The surface this antibody Fv covers is built mostly from the strands of its target, an AraC-type arabinose-binding/dimerisation domain-containing protein. It offers exposed backbone, small hydrophobic side chains, histidines, and a mixture of acidic and basic groups. All structures and outcomes described here come from computation, and none has been measured.

Target sequence: MLCDVQALTGESPDSSAVLWKLAESGRQLDANLIRLPAGEHIATHAEPDLDVLVLVVTGDGVMNTPAEPLPLTAGVLLWLPHGSTRSITAGPGGLAYVTVHRRRPGMQIRRRSDPTP

Starting heavy and light chains: VH: QVQLQQSGPRLVRPSQTLSLTCAISGDSISNPFVAWSWIRQSPSRGLEWLGRTLNLESGDNDYAVSVKSRITVNPDTSRNQFTLQLNSVTPEDTALYYCARIPLVERANSPTNRDYWGQGTLVTVSS VL: QSALTQPASVSGSPGQSITISCTGTSSDIGRYNPVNWYQQHPDKAPKVLLYEVSPRASGVSSRFSGSKSGNTASLTISGLQAEDQADYHCSSFTSSASFVFGGGTKLTVL

Numbering is sequential along each chain. Antibody residues are marked heavy or light, and unmarked residues belong to the target. Each mutant is made from the current lead, initially the starting design, and compared with it.

## Heavy Arg107Leu

Predicted binding strength for heavy Arg107Leu is lower than for the current lead. This CDR-H3 arginine lies against Glu40 and forms a salt bridge with it, whereas the leucine mutant cannot be placed reliably on the target. A shorter, nonpolar side chain probably suits this acidic neighbour poorly.

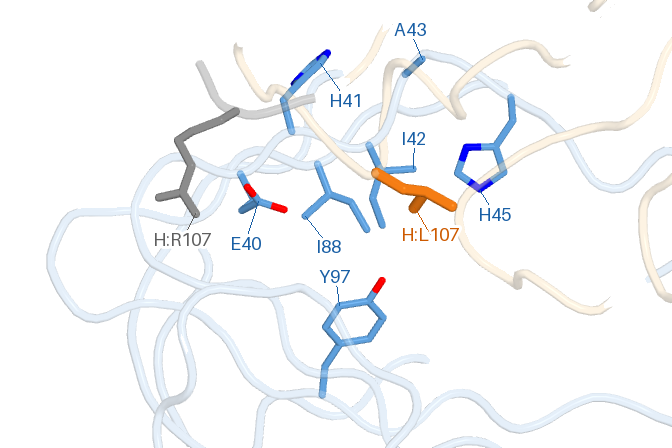
Heavy Arg107Leu is laid onto the earlier design's pose near Glu40 and His41, with the old side chain gray, the new one orange and target residues blue. Throughout, dashed lines are the polar contacts of just the one model drawn; the text counts only contacts that most of the models share.

## Heavy Arg52Ser

Heavy Arg52Ser is predicted to destabilize the complex. The arginine, in CDR-H2, only grazes Thr44 and His45, yet serine leaves the binding mode uncertain. Such marginal contacts do not explain the loss.

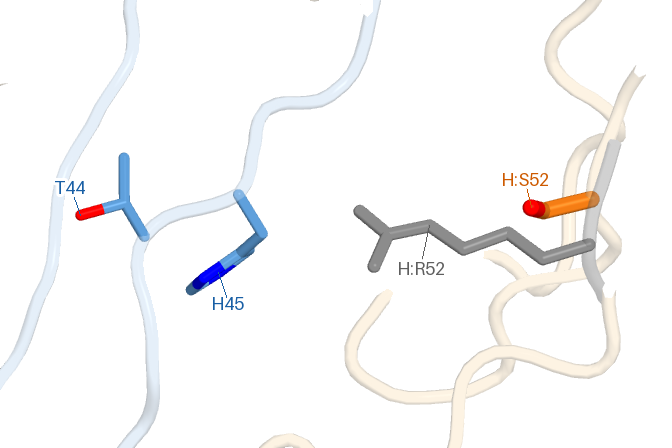
Heavy Arg52Ser is shown with Thr44 and His45.

## Heavy Glu57Leu

The heavy Glu57Leu mutant is expected to bind less avidly than the current lead. This CDR-H2 glutamate hydrogen-bonds through its backbone to Asn32 and His101 and pairs with Arg86, although it also lies near acidic Glu47. Leucine yields no dependable model of the complex, suggesting that the carboxylate is worth more than the nearby repulsion costs.

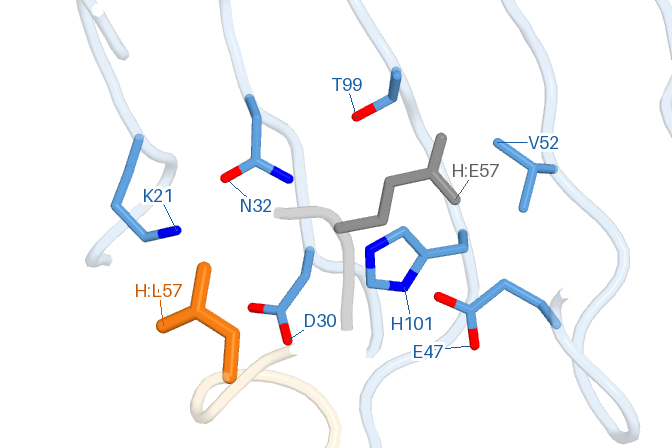
Heavy Glu57Leu is overlaid on the earlier design's pose near Asn32, Glu47 and His101.

## Heavy Val105Tyr

Computed binding strength falls with heavy Val105Tyr. Valine in CDR-H3 rests against Glu40, while the tyrosine mutant has no well-defined position on the target. The ring may be too bulky for this site.

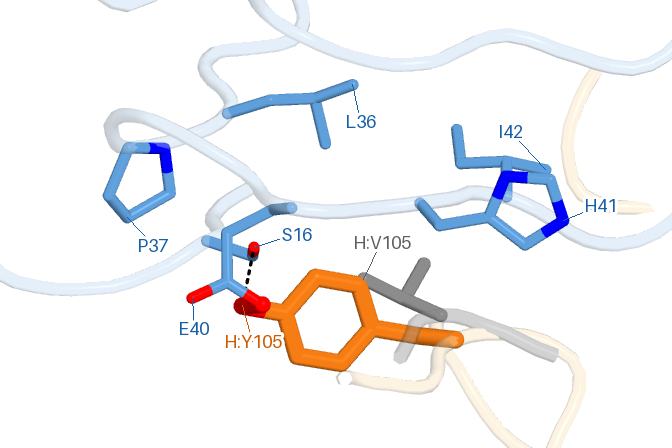
Heavy Val105Tyr is shown with Leu36, Pro37, Glu40 and Ile42.

## Heavy Glu57Gly

Heavy Glu57Gly destabilizes the modelled complex. Glycine could in principle keep the backbone bonds to Asn32 and His101, but it cannot pair with Arg86, and no convincing arrangement emerges. Lost charge is a plausible cause, as with leucine, perhaps compounded by a looser loop.

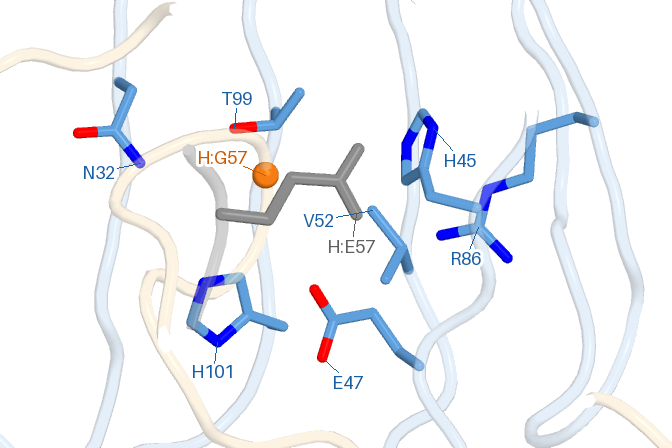
Heavy Glu57Gly is shown with Asn32, Arg86 and His101.

## Heavy Glu106Leu

The heavy Glu106Leu mutant is predicted to bind more avidly and becomes the current lead. Both residues join CDR-H3 to His41 by a backbone-to-backbone hydrogen bond, but leucine also lies against the histidine. Elsewhere, light Glu52 gains a hydrogen bond to the Thr44 backbone. The benefit plausibly comes from adding these contacts while preserving the main-chain pairing.

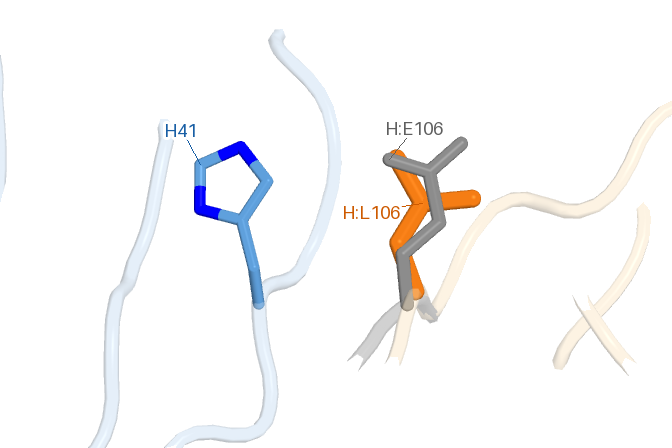
Heavy Glu106Leu is shown beside His41.

## Heavy Asp60Arg

Predicted binding strength for heavy Asp60Arg is level with the current lead. Aspartate in CDR-H2 forms a salt bridge with Arg104. Arginine instead pairs with Glu47 and bonds to the Ala46 backbone, while bringing its positive charge near Arg104.

The antibody shifts, and the heavy Gly59 backbone gains a bond to Arg104, but packing is lost between heavy Leu104 and Ile42 and between light Glu52 and His41. Gains and losses appear to cancel, and aspartate stays.

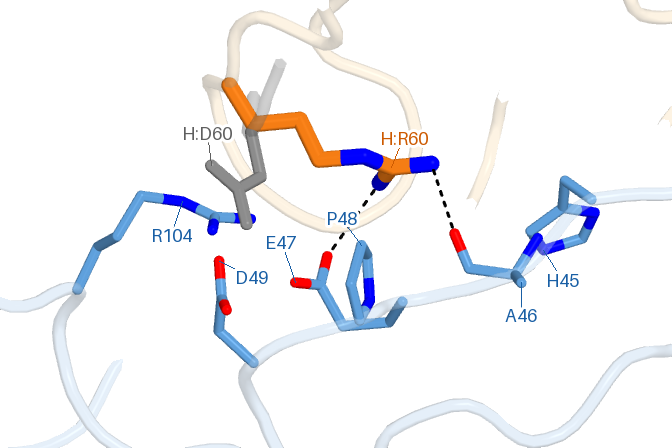
Heavy Asp60Arg is shown with Ala46, Glu47 and Arg104.

## Light Glu52Gln

Light Glu52Gln is predicted to destabilize the complex severely. This CDR-L2 glutamate sits against His41 and hydrogen-bonds to both that residue and the Thr44 backbone. With glutamine, no trustworthy binding geometry remains. Since the two side chains are similar in size, the site probably depends on the negative charge or on having two acceptor oxygens.

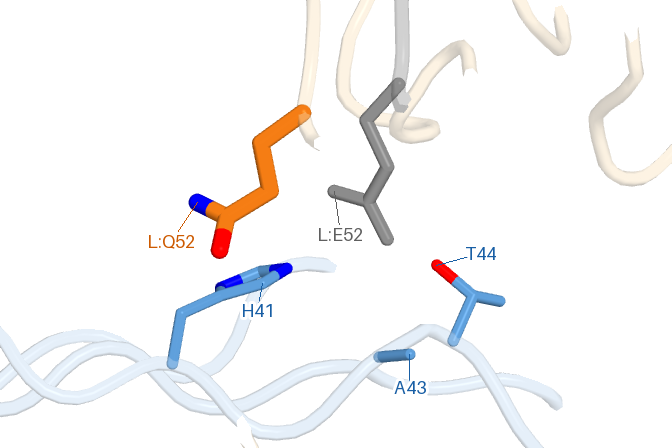
Light Glu52Gln is shown with His41, Ala43 and Thr44.

## Heavy Pro32Glu

The heavy Pro32Glu mutant is expected to bind about as well as the current lead. Either residue at this CDR-H1 position touches Val18, and in the mutant heavy Phe33 does so too. The new carboxylate finds no charged partner, which may be why it adds little. Proline is retained.

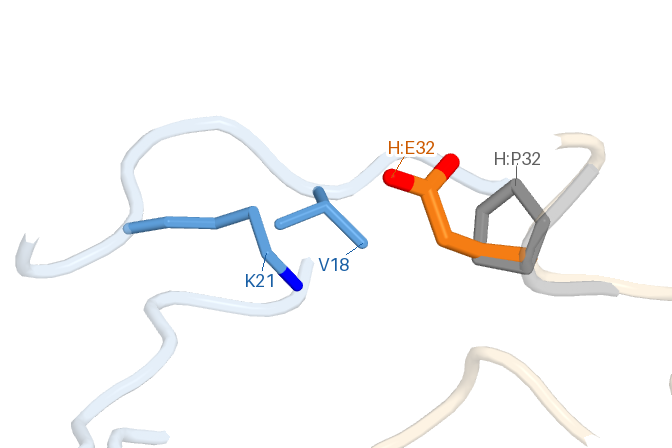
Heavy Pro32Glu is shown with Val18 and Lys21.

## Heavy Phe33Leu

Modelled binding is weaker for heavy Phe33Leu than for the current lead. The CDR-H1 phenylalanine covers Ser16 and Ala17, whereas leucine reaches only Ser16. Light Tyr32 gains contact with Asn64, but heavy Glu57 loses its backbone bond to His101. The broad ring seems the better fit for this patch of small residues.

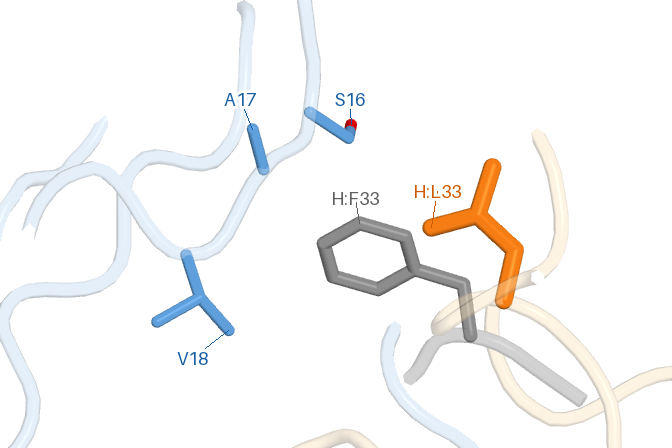
Heavy Phe33Leu is shown with Ser16, Ala17 and Val18.

## Light Pro34Gly

Light Pro34Gly stabilizes the modelled complex and is carried forward. Proline in CDR-L1 leans on Thr44, while glycine makes a backbone hydrogen bond to it. Nearby, light Arg31 gains contact with Pro66, and light Tyr32 with Thr44 and Thr85, although heavy Leu106 loses its packing against His41. Removing the proline ring frees a backbone amide and adds flexibility, which may let the loop settle closer.

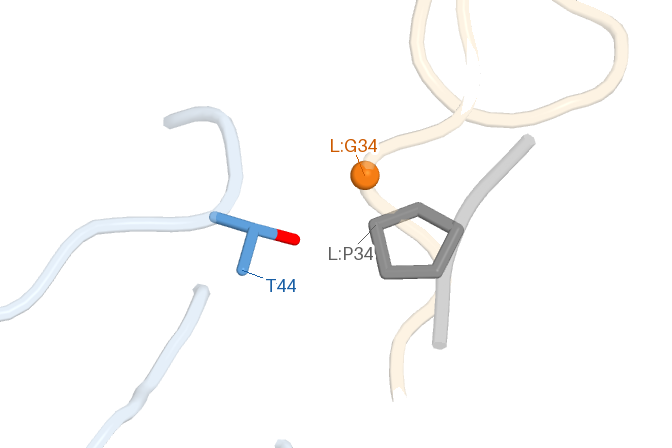
Light Pro34Gly is shown beside Thr44.

## Heavy Asp60Arg in the light Gly34 background

Heavy Asp60Arg is now predicted to bind more avidly, and this mutant becomes the current lead. Here the aspartate pairs with Arg104 but also lies near acidic Glu47 and Asp49. Arginine again bridges to Glu47 and bonds to the Ala46 backbone despite the nearby Arg104, and heavy Gly59 again bonds to Arg104.

Heavy Glu57 no longer crowds Glu47, while heavy Leu56 loses contact with Ile34 and heavy Ser58 loses a backbone bond to Glu47. Relief of repulsion among the acids may explain why the same replacement helps in this setting.

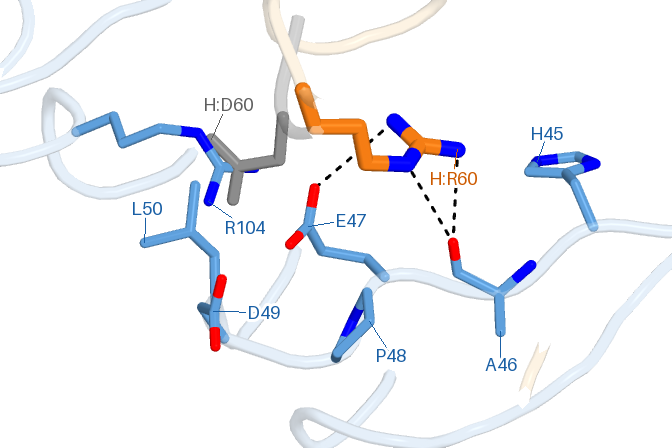
Heavy Asp60Arg is shown with Ala46, Glu47, Asp49 and Arg104.

## Heavy Glu57Gln

Computed binding strength for heavy Glu57Gln is far below that of the current lead. Glutamine keeps the backbone bonds to Asn32 and His101 and touches Thr99, but the Arg86 salt bridge disappears, as does the hydrogen bond from heavy Ser58 to Glu47. Together with the leucine and glycine mutants, this points to the charge as the important feature.

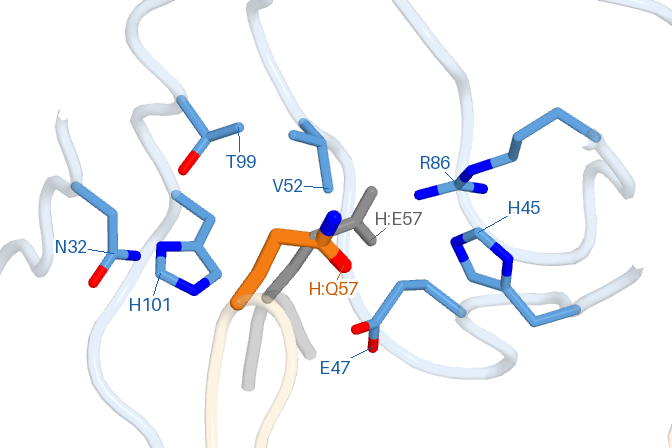
Heavy Glu57Gln is shown with Asn32, Arg86, Thr99 and His101.

## Heavy Phe33Gly

Heavy Phe33Gly is predicted to destabilize the complex greatly. Glycine gives up Ser16 and Ala17 and makes no lasting contact of its own. Heavy Pro32 also leaves Val18, and a new bond from heavy Glu57 to His45 evidently fails to compensate. Side-chain surface here appears to hold CDR-H1 against the target.

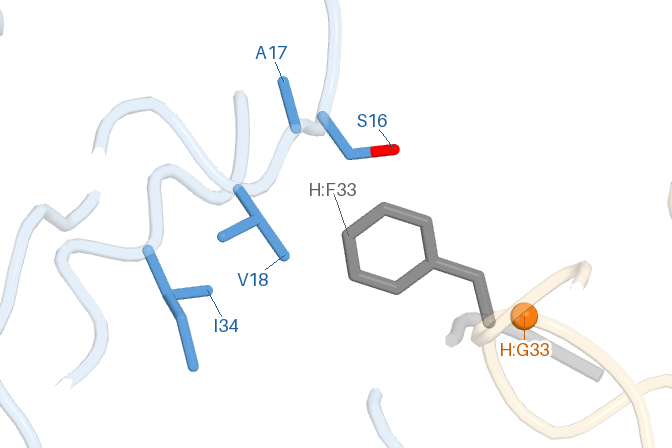
Heavy Phe33Gly is shown with Ser16, Ala17, Val18 and Ile34.

## Heavy Arg60Thr

The heavy Arg60Thr mutant is expected to bind about as well as the current lead. Threonine gives up the Glu47 salt bridge and the Ala46 bond, but hydrogen-bonds to Glu47 and Arg104, touches Pro48, and avoids repelling Arg104. A neutral polar group thus seems sufficient between these opposite charges. Arginine stays.

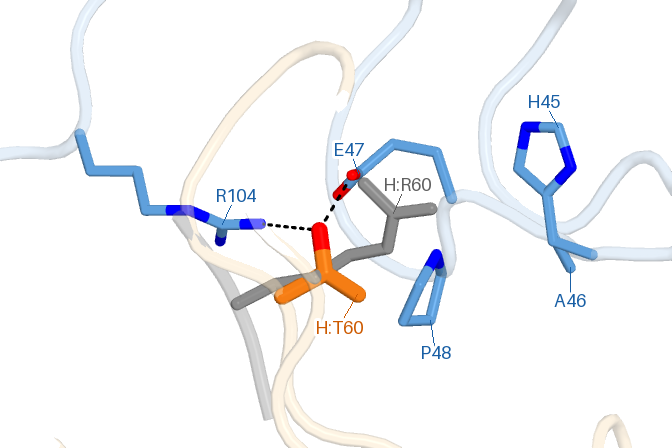
Heavy Arg60Thr is shown with Glu47, Pro48 and Arg104.

## Heavy Arg107Lys

Predicted binding strength is essentially unchanged by heavy Arg107Lys, so arginine is kept. Lysine still lies against Glu40 but lacks arginine's salt bridge to it and its hydrogen bond to the Asp14 backbone. Given the leucine result, a long cationic side chain may matter more than those particular bonds.

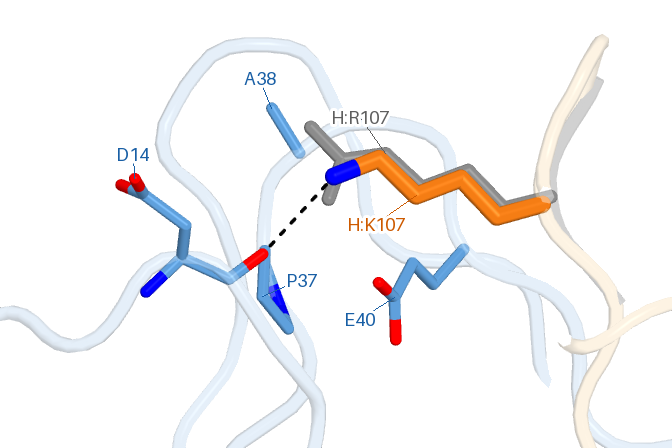
Heavy Arg107Lys is shown with Asp14 and Glu40.

## What the surface favors

The best design combines heavy Asp60Arg + heavy Glu106Leu + light Pro34Gly. Its interface is modelled with confidence, and it is predicted to bind far better than the starting design.

Final heavy and light chains: VH: QVQLQQSGPRLVRPSQTLSLTCAISGDSISNPFVAWSWIRQSPSRGLEWLGRTLNLESGRNDYAVSVKSRITVNPDTSRNQFTLQLNSVTPEDTALYYCARIPLVLRANSPTNRDYWGQGTLVTVSS VL: QSALTQPASVSGSPGQSITISCTGTSSDIGRYNGVNWYQQHPDKAPKVLLYEVSPRASGVSSRFSGSKSGNTASLTISGLQAEDQADYHCSSFTSSASFVFGGGTKLTVL

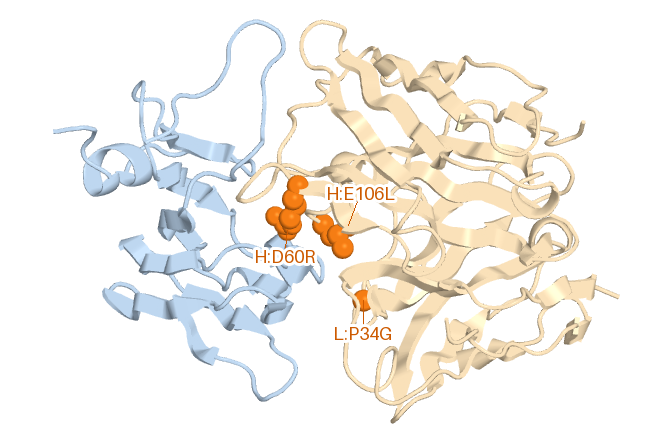
The whole final complex is shown with the target pale blue, the antibody pale orange and the side chains that differ from the start as orange spheres.

The predictions favor an interface carried by glutamate at heavy 57 facing Arg86, glutamate at light 52 facing His41 and Thr44, and phenylalanine at heavy 33 covering Ser16 and Ala17. CDR-H3 pairs its backbone with His41 and Ala43, and does best with compact valine at heavy 105, leucine at heavy 106 and a long basic residue at heavy 107. Glycine is preferred to proline at light 34. With that glycine present, arginine or threonine suits heavy 60 better than aspartate.

The predictions argue against neutralizing either key glutamate, even with glutamine, and against shrinking heavy 33, placing a bulky ring at heavy 105 or making heavy 107 nonpolar. They also favor keeping heavy Arg52 despite its slight contact, while heavy 32 accepts either proline or glutamate.